# Reshaping a nanobody against a DsbA-like protein

The target was a DSBA-like thioredoxin domain-containing protein from Enterobacterales.

Target sequence: MITPGADTKGALPEREKNSLVTVHYVGDPMCSWCWGIANSVRSLAQLCQQRGFQFVLTNGGLRAGGGDKWNAAFRNFLRHEWQQINLVTGQPFSYSLLELEFFNYDTEPACRAVVSASLIRPESKLHFFHETQKKFYTESADPKLPGFYQSICEESGIDFADFKKVFESRAALLETYNEFRQAREYGVNAFPSILVEKSGVMQKVITGYSSEEEILRRVLESEARIK

Starting nanobody, numbered sequentially along the chain: EVQLVESGGGLVQPGGSLRLSCAASGYTFEFSDMGWYRQAPGKGREFVAAIDSRGITEYADSVKGRFTISRDNSKNTVYLQMNSLRAEDTAVYYCAAWYAISGSPPYWGQGTQVTVSS

Modelled complex:
């Protein structure tokens, strides 16, 4: 291979700088408190863009495969939790899902949908994640069904037929479980979580709900502390 | 009011065993995830073990094979069986509870001291 102007042999890649900052958001589209902080996460991503930080979203697989009993006690528990999140954050909820006799709360398909969108159009990942949360929580639609994503694909500039092919592929499934593994490698065992990585040091700064102001403050303080 | 009360800590020789208990009240135990964290002198609080509402468990690498987490929903209690204890296991052990499916912030107990001395 010929490298024009190749006098940079053996030099480290320029993008590997001591000041490189990566902000990791680990969540799940069907995590209710992740919906609770959804607007704060978009503000965080905007802050990252303004500061030159990388923003990386990782799907954690809150309930990959589902398996929670969908009985009246569990539905009442979810209703109470969603009402509390609405009270604290103002995020809207539809409760129609909780009237269904059966629902498998399997979060893997929603995670795989976000991964699929990212494989097609990487810059759409956070937007696609947010729109999936919004539709699930405000329309009580079933994110396990490919048709759930048709409107979201249209809004994201993604051809739905292409999306459906990737969503149903082995490659998307494998990459989804790769993200689940990455979340565990970060030491994340609860969602939402936010971590700051700088100079090979990773610090978890948020576990669970926090206000937007607190999220932004902790990220900036963590970045400033790490040399 | 959510209350988590740890018990079962104490002084033990290396290679010994202890069983910690955490009795919970004031929340819906059957839908919660439960966990154990520990804090050694001069260190931050670190993850030890967790068990979700379905009974699926997770462990820190440093305790795998030596510690076992379990739960008894009829008693609203989570347990940590600690075997083959080492000096580096010395810490205050904290019980934590959260609703993982919603992503709630954890509730914390007051902690129980475990001391492993030769």
């Amino acid at each position: 291979m010929i490298t024009p102007g190749a006098d940079t042999k053996g030099a480290l890649p320029e993008r590997e700088k001591n000041s490189l900052v990566t902000v990791h958001y680990v969540g799940d589209p069907m995590c209710s408190w992740c919906w609770g902080i959804a607007n704060s996460v978009r503000s965080l991503a905007q802050l990252c863009q303004q500061r030159g930080f990388q923003f990386v979203l990782t799907n954690g697989g809150l309930r990959a495969g589902g398996g929670d009993k969908w009985n009246a006690a569990f539905r009442n528990f979810l209703r109470h939790e969603w009402q509390q999140i609405n009270l604290v954050t103002g995020q809207p909820f539809s409760y129609s899902l909780l009237e269904l006799e059966f629902f498998n709360y399997d979060t893997e398909p929603a995670c795989r949908a976000v991964v699929s969108a990212s494989l097609i159009r990487p810059e759409s990942k956070l937007h696609f994640f947010h729109e999936t949360q919004k539709k699930f929580y405000t329309e009580s639609a079933d994110p396990k069904l490919p048709g759930f994503y048709q409107s979201i694909c249209e809004e994201s500039g993604i051809d739905f037929a292409d999306f459906k092919k990737v969503f149903e592929s082995r490659a998307a499934l494998l990459e989804t479980y790769n993200e689940f593994r990455q979340a565990r490698e970060y030491g994340v065992n609860a969602f939402p979580s936010i971590l700051v990585e700088k100079s090979g040091v990773m610090q978890k700064v948020i576990t669970g709900y926090s206000s937007e102001e607190e999220i932004l403050r902790r990220v900036l303080e963590s970045e400033a502390r790490i040399k | 009011e959510v209350q988590l009360v740890e018990s079962g800590g104490g002084l033990v020789q290396p290679g010994g065993s202890l069983r910690l208990s955490c009795a919970a009240s004031g929340y819906t135990f059957e839908f919660s995830d439960m966990g154990w964290y520990r804090q050694a002198p001069g260190k931050g609080r670190e993850f030890v073990a967790a068990i979700d509402s379905r009974g699926i468990t997770e462990y820190a690498d440093s305790v795998k094979g030596r510690f076992t987490i379990s739960r008894d929903n009829s008693k609203n209690t989570v347990y940590l069986q600690m075997n083959s204890l080492r000096a580096e296991d010395t810490a205050v052990y904290y019980c934590a509870a959260w609703y993982a499916i919603s992503g709630s912030p954890p509730y914390w107990g007051q902690g129980t001291q475990v001391t492993v001395s030769s």

Every structure and binding outcome here came from prediction, and none was measured.

## CDR3 and the polar contacts of CDR1 and CDR2

Trp98Tyr left the nanobody an equally good binder in the predictions. Trp98, in CDR3, only grazed the target's loop residues Asn189 and Ala190, whereas the smaller tyrosine settled against Ala190. The closer fit brought no clear benefit, and the starting design was retained.

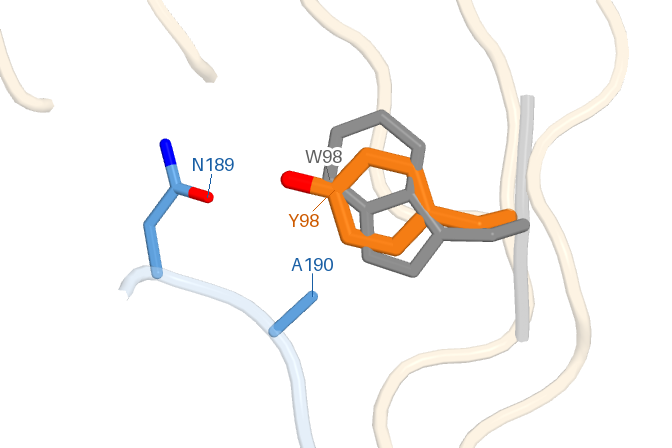
Trp98Tyr beside target Asn189 and Ala190, with the old side chain in gray, the new one in orange and target residues in blue. Each close-up shows one of several predicted models, with close polar atoms joined by dashes; the text goes by what most predictions agree on, which may be fewer bonds.

After Ile101Gln, the nanobody was predicted to bind more loosely. This CDR3 isoleucine had nestled among the target's Phe74, Phe77, Leu78 and Tyr105, and the mutant could not be placed reliably. A polar amide was probably a poor match for so hydrophobic a patch, where it would shed water and find little to hydrogen-bond with.

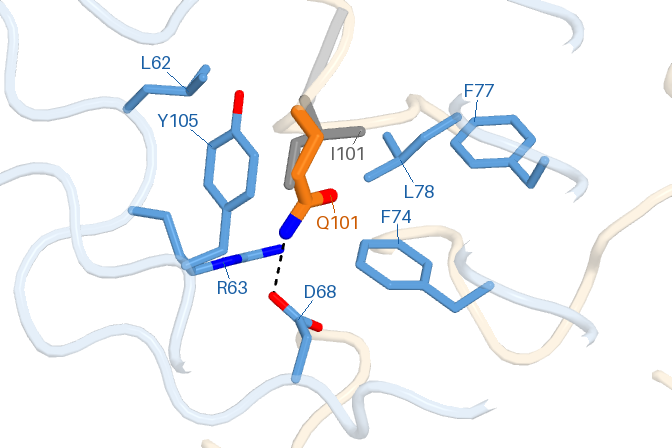
Ile101Gln among target Leu62, Arg63, Asp68, Phe74, Phe77, Leu78 and Tyr105.

My read on Asp33Lys/Gly103Ser was a loss in predicted affinity. Asp33 in CDR1 had formed a salt bridge with target Arg63, while Gly103 in CDR3 lay lightly against target residues including Cys31, Trp33 and Phe191. No dependable pose emerged. Lysine could have repelled the arginine, or serine could have crowded its neighbours, and the pairing left the cause open.

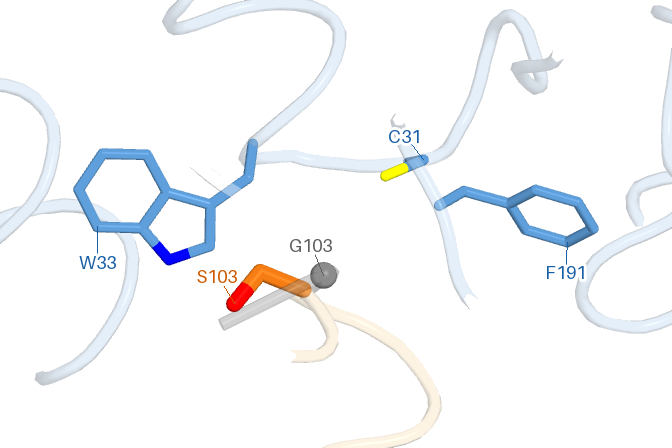
Gly103Ser near target Cys31, Trp33 and Phe191.

Next came Glu58Gln, which left modelled binding about where it was and was not kept. Neutralising this CDR2 residue removed its salt bridge with target Arg184, and the glutamine rested against target Met1 instead. The bridge seemed dispensable, as ion pairs often are when water competes for both charges.

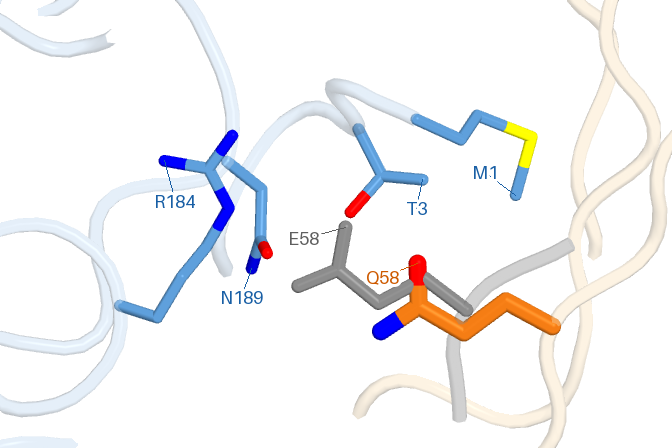
Glu58Gln with target Met1, Thr3, Arg184 and Asn189.

Predicted binding after Phe31Ile/Asp33Pro was far weaker. In CDR1, Phe31 had lain against Ala73, Phe74 and Phe77 on a target helix, and Asp33 had paired with target Arg63. The mutant, whose placement was uncertain, gave up both the aromatic ring and the negative charge, and proline may also have distorted the loop. Any of these could have contributed.

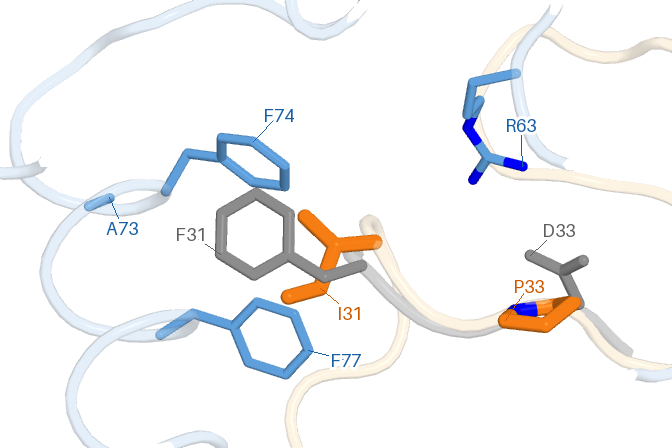
Phe31Ile/Asp33Pro laid onto the earlier design's pose, with target Arg63, Ala73, Phe74 and Phe77.

## The C-terminal stretch of CDR3

When Gly103Tyr was examined, computed binding to the target was diminished. Even with no side chain, the glycine had brushed target Cys31, Trp33, Phe191, Pro192, Gly208 and Tyr209. The mutant had no trustworthy pose, but I suspected that the loop ran too close to that surface to accommodate a ring.

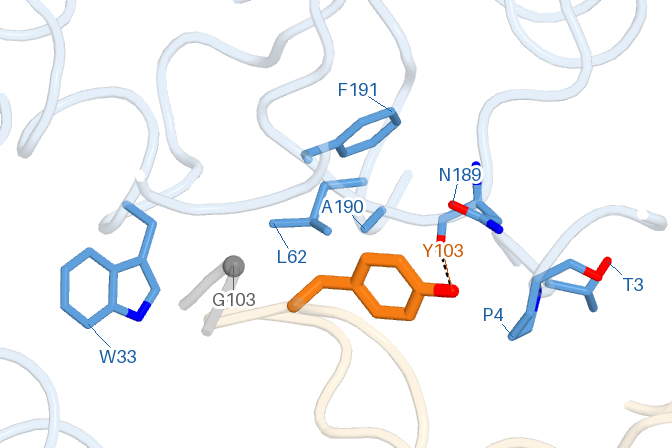
Gly103Tyr with target residues including Trp33, Leu62, Asn189, Ala190 and Phe191.

Ser104Pro left the nanobody a weaker binder in the model. The serine had made only glancing contact with target Trp33 and Glu81, and the mutant could not be positioned with confidence. Such light contacts hardly explained the loss. Proline may have restricted the backbone unfavourably, besides removing the hydroxyl and the amide hydrogen.

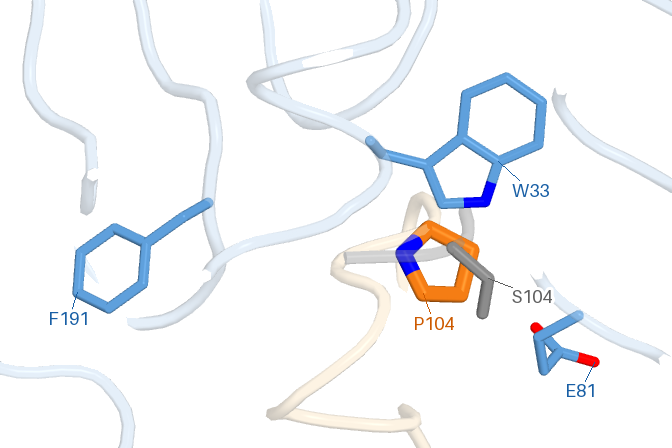
Ser104Pro near target Trp33, Glu81 and Phe191.

After Pro105Ser, the nanobody was expected to bind tighter, and this mutant became the best design so far. The proline had just reached target Tyr209, while the serine skimmed Thr207, Gly208 and Tyr209. No firm contact appeared at this position, so the gain may have come from a freer CDR3 backbone.

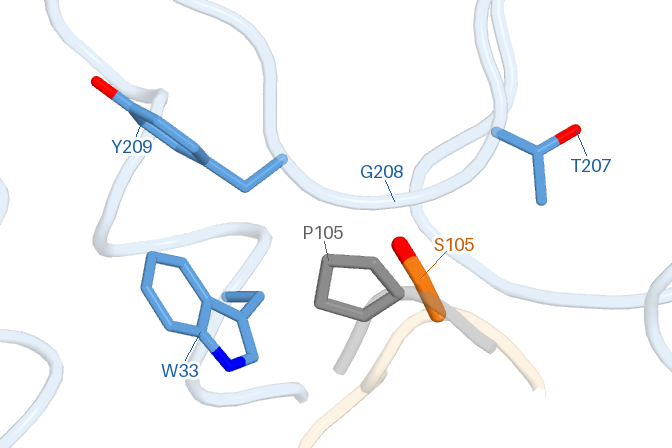
Pro105Ser with target Trp33, Thr207, Gly208 and Tyr209.

## The CDR1 aromatic and the base of CDR2

I read Phe31Trp/Ala50Glu, made on the Ser105 design, as a drop in predicted affinity. The tryptophan met the same target residues as the phenylalanine had: Ala73, Phe74 and Phe77. In CDR2, where Ala50 had no consistent partner, glutamate gained a salt bridge with target Arg184. These contacts did not account for the loss, and neither substitution could be blamed alone.

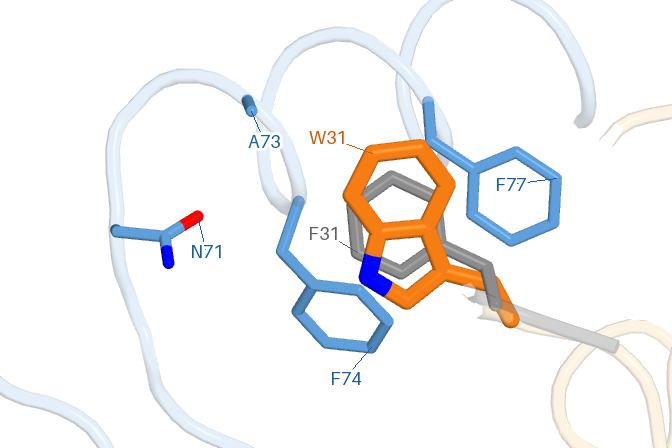
Phe31Trp against target Asn71, Ala73, Phe74 and Phe77.

## CDR3 against the target's loops

Then came Gly103Ile, which greatly worsened modelled binding. The glycine had still been grazing target Cys31, Trp33, Phe191, Pro192 and Gly208, and with isoleucine no reliable complex emerged. A side chain that branches next to the backbone both takes up room and disfavours conformations open to glycine, and either effect could have mattered.

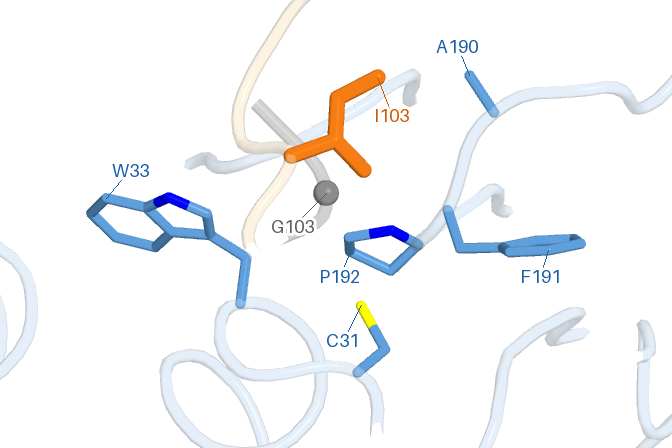
Gly103Ile among target Cys31, Trp33, Ala190, Phe191 and Pro192.

Computed binding after Ala100Tyr/Gly103Phe was far weaker. Ala100 had sat at the edge of contact with target Leu62 and Arg63, and Gly103 beside target Trp33 and Phe191. With rings at both positions, the pose became uncertain. Crowding at 103 would fit the earlier mutants, although a cost from Tyr100 could not be separated out.

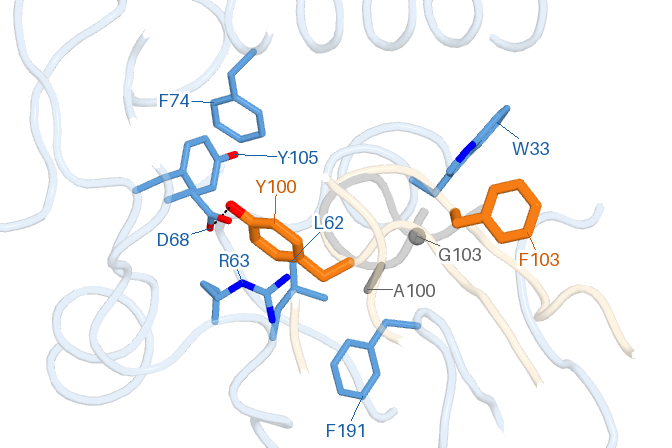
Ala100Tyr/Gly103Phe with target Trp33, Leu62, Arg63, Asp68, Phe74, Tyr105 and Phe191.

Trp98Tyr/Ser105Gly was examined next. Predicted binding was enhanced, and both substitutions entered the best design so far. Trp98 had lacked a steady contact, but the pose now shifted, and Tyr98 lay against target Ala190 and hydrogen-bonded to the backbone of Phe191. Gly105 merely brushed target Gly208, where serine had also reached Thr207 and Tyr209. Elsewhere, binder Ala100 came to rest on target Leu62, and the backbone of binder Ile101 gained hydrogen bonding to target Ser32. Since Trp98Tyr alone had made no clear difference alongside Pro105, a more flexible residue at 105 may have let the loop reseat and put the tyrosine to use.

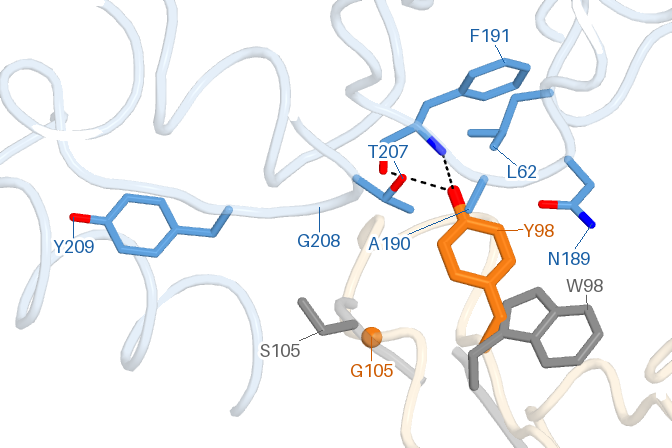
Trp98Tyr/Ser105Gly with target Leu62, Asn189, Ala190, Phe191, Thr207, Gly208 and Tyr209.

## CDR2 and the helix-facing side of CDR3

Ala50Asn left the nanobody a stronger predicted binder and was carried forward into the best design so far. Neither alanine nor asparagine held a persistent contact with the target, so the contacts offered no explanation. An indirect effect on the shape of the binder's loops was one possibility.

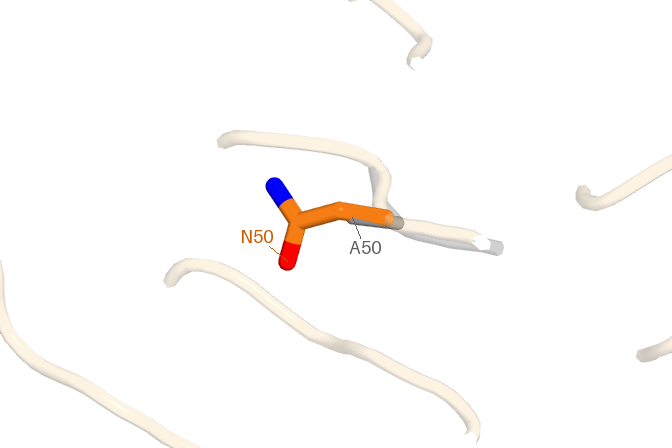
Ala50Asn, with no target residue close enough to be drawn.

After Tyr99Met, the nanobody was expected to bind much as before, and the tyrosine stayed. Tyr99 had leaned on target Phe77, and methionine kept that contact while also reaching Glu81. Meanwhile, binder Tyr98 lost its hydrogen bond to target Phe191, and binder Ile101 lost its contact with target Asp68 and part of its hydrogen bonding to Ser32. A flexible hydrophobic chain seemed able to replace the ring, with gains and losses perhaps cancelling.

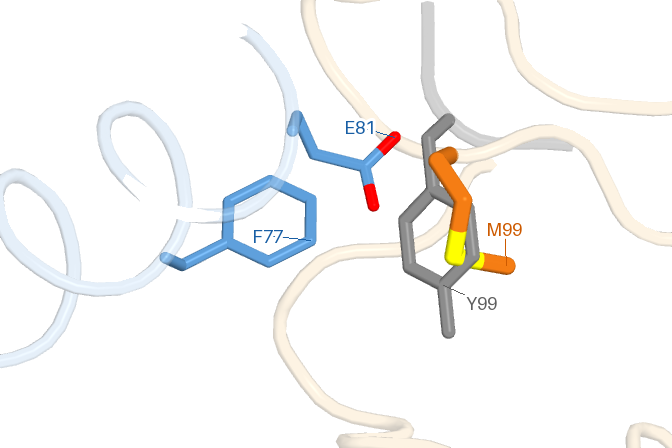
Tyr99Met beside target Phe77 and Glu81.

My read on Tyr99Asn/Ser104Lys was a large loss in computed affinity. By then, binder Ser104 was hydrogen-bonding to target Trp33 and Glu81, while Tyr99 covered target Phe77. The mutant yielded no convincing pose. Asparagine may have been too short and polar for the phenylalanine, or lysine too long for the serine's niche, despite the glutamate nearby.

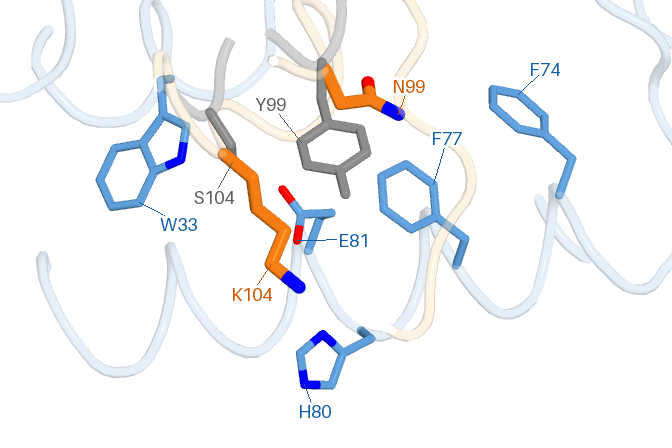
Tyr99Asn/Ser104Lys laid onto the earlier design's pose, with target Trp33, Phe74, Phe77, His80 and Glu81.

Consider Arg54His/Ile101Leu, which sharply worsened predicted binding. Arg54 in CDR2 had lain along target Arg63, Gly67 and Asp68 and hydrogen-bonded to the Gly66 backbone, despite the like charge of Arg63. Histidine engaged only Asp68, through packing and a hydrogen bond. Leu101 kept the backbone pairing with target Ser32 and contact with Arg63, Phe74 and Tyr105, but exchanged Asp68 and Leu78 for Leu62. Binder Asp33 also lost its salt bridge to target Arg63, and binder Ser53 and Ser104 lost their hydrogen bonds to target Asp68 and Trp33, respectively. The disturbance seemed to spread across the interface, though either substitution could have started it.

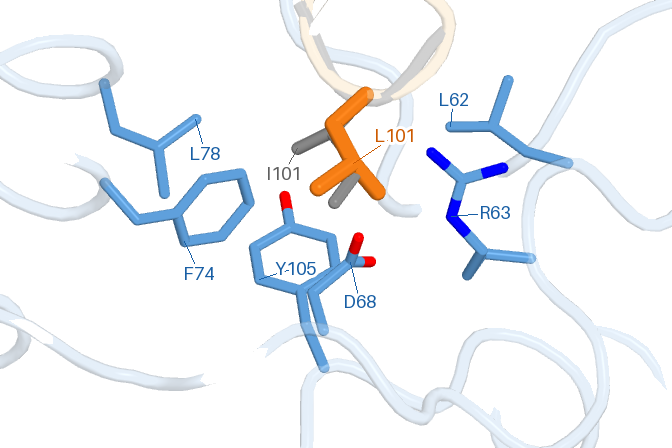
Ile101Leu among target Leu62, Arg63, Asp68, Phe74, Leu78 and Tyr105.

## The interface as a whole

The best design overall carried Ala50Asn/Trp98Tyr/Pro105Gly. It was predicted to bind far better than the starting nanobody, and its interface was modelled with confidence.

Final sequence: EVQLVESGGGLVQPGGSLRLSCAASGYTFEFSDMGWYRQAPGKGREFVANIDSRGITEYADSVKGRFTISRDNSKNTVYLQMNSLRAEDTAVYYCAAYYAISGSGPYWGQGTQVTVSS

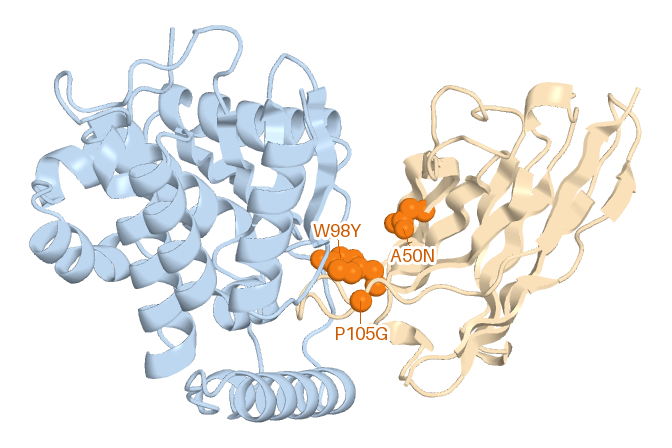
The final complex, with the target in pale blue, the binder in pale orange and the side chains that differ from the start as orange spheres.

The predictions favoured a binder that covered the target's hydrophobic patch around Phe74, Phe77 and Leu78, using phenylalanine at 31, isoleucine at 101, and tyrosine or methionine at 99. Beside that patch, the preferred design held the target's Arg63 loop with a negative charge at 33, a hydroxyl at 53 and the long arginine at 54. Salt bridges to target Arg184 showed no clear benefit.

Along CDR3, the predictions favoured small residues and a backbone able to hydrogen-bond with target Ser32 and Trp33. That meant alanine at 100, serines at 102 and 104 for target Glu81, glycine at 103, and serine or glycine in place of proline at 105. Tyrosine at 98 reached the target's Phe191 backbone when paired with Gly105, and asparagine at 50 was preferred without a steady target contact.

The clearest things to avoid were a bulky side chain at 103, polar glutamine at 101 and proline at 104, each of which weakened predicted binding on its own. Replacing Asp33 or Arg54 also looked risky, although those residues were only ever changed together with another.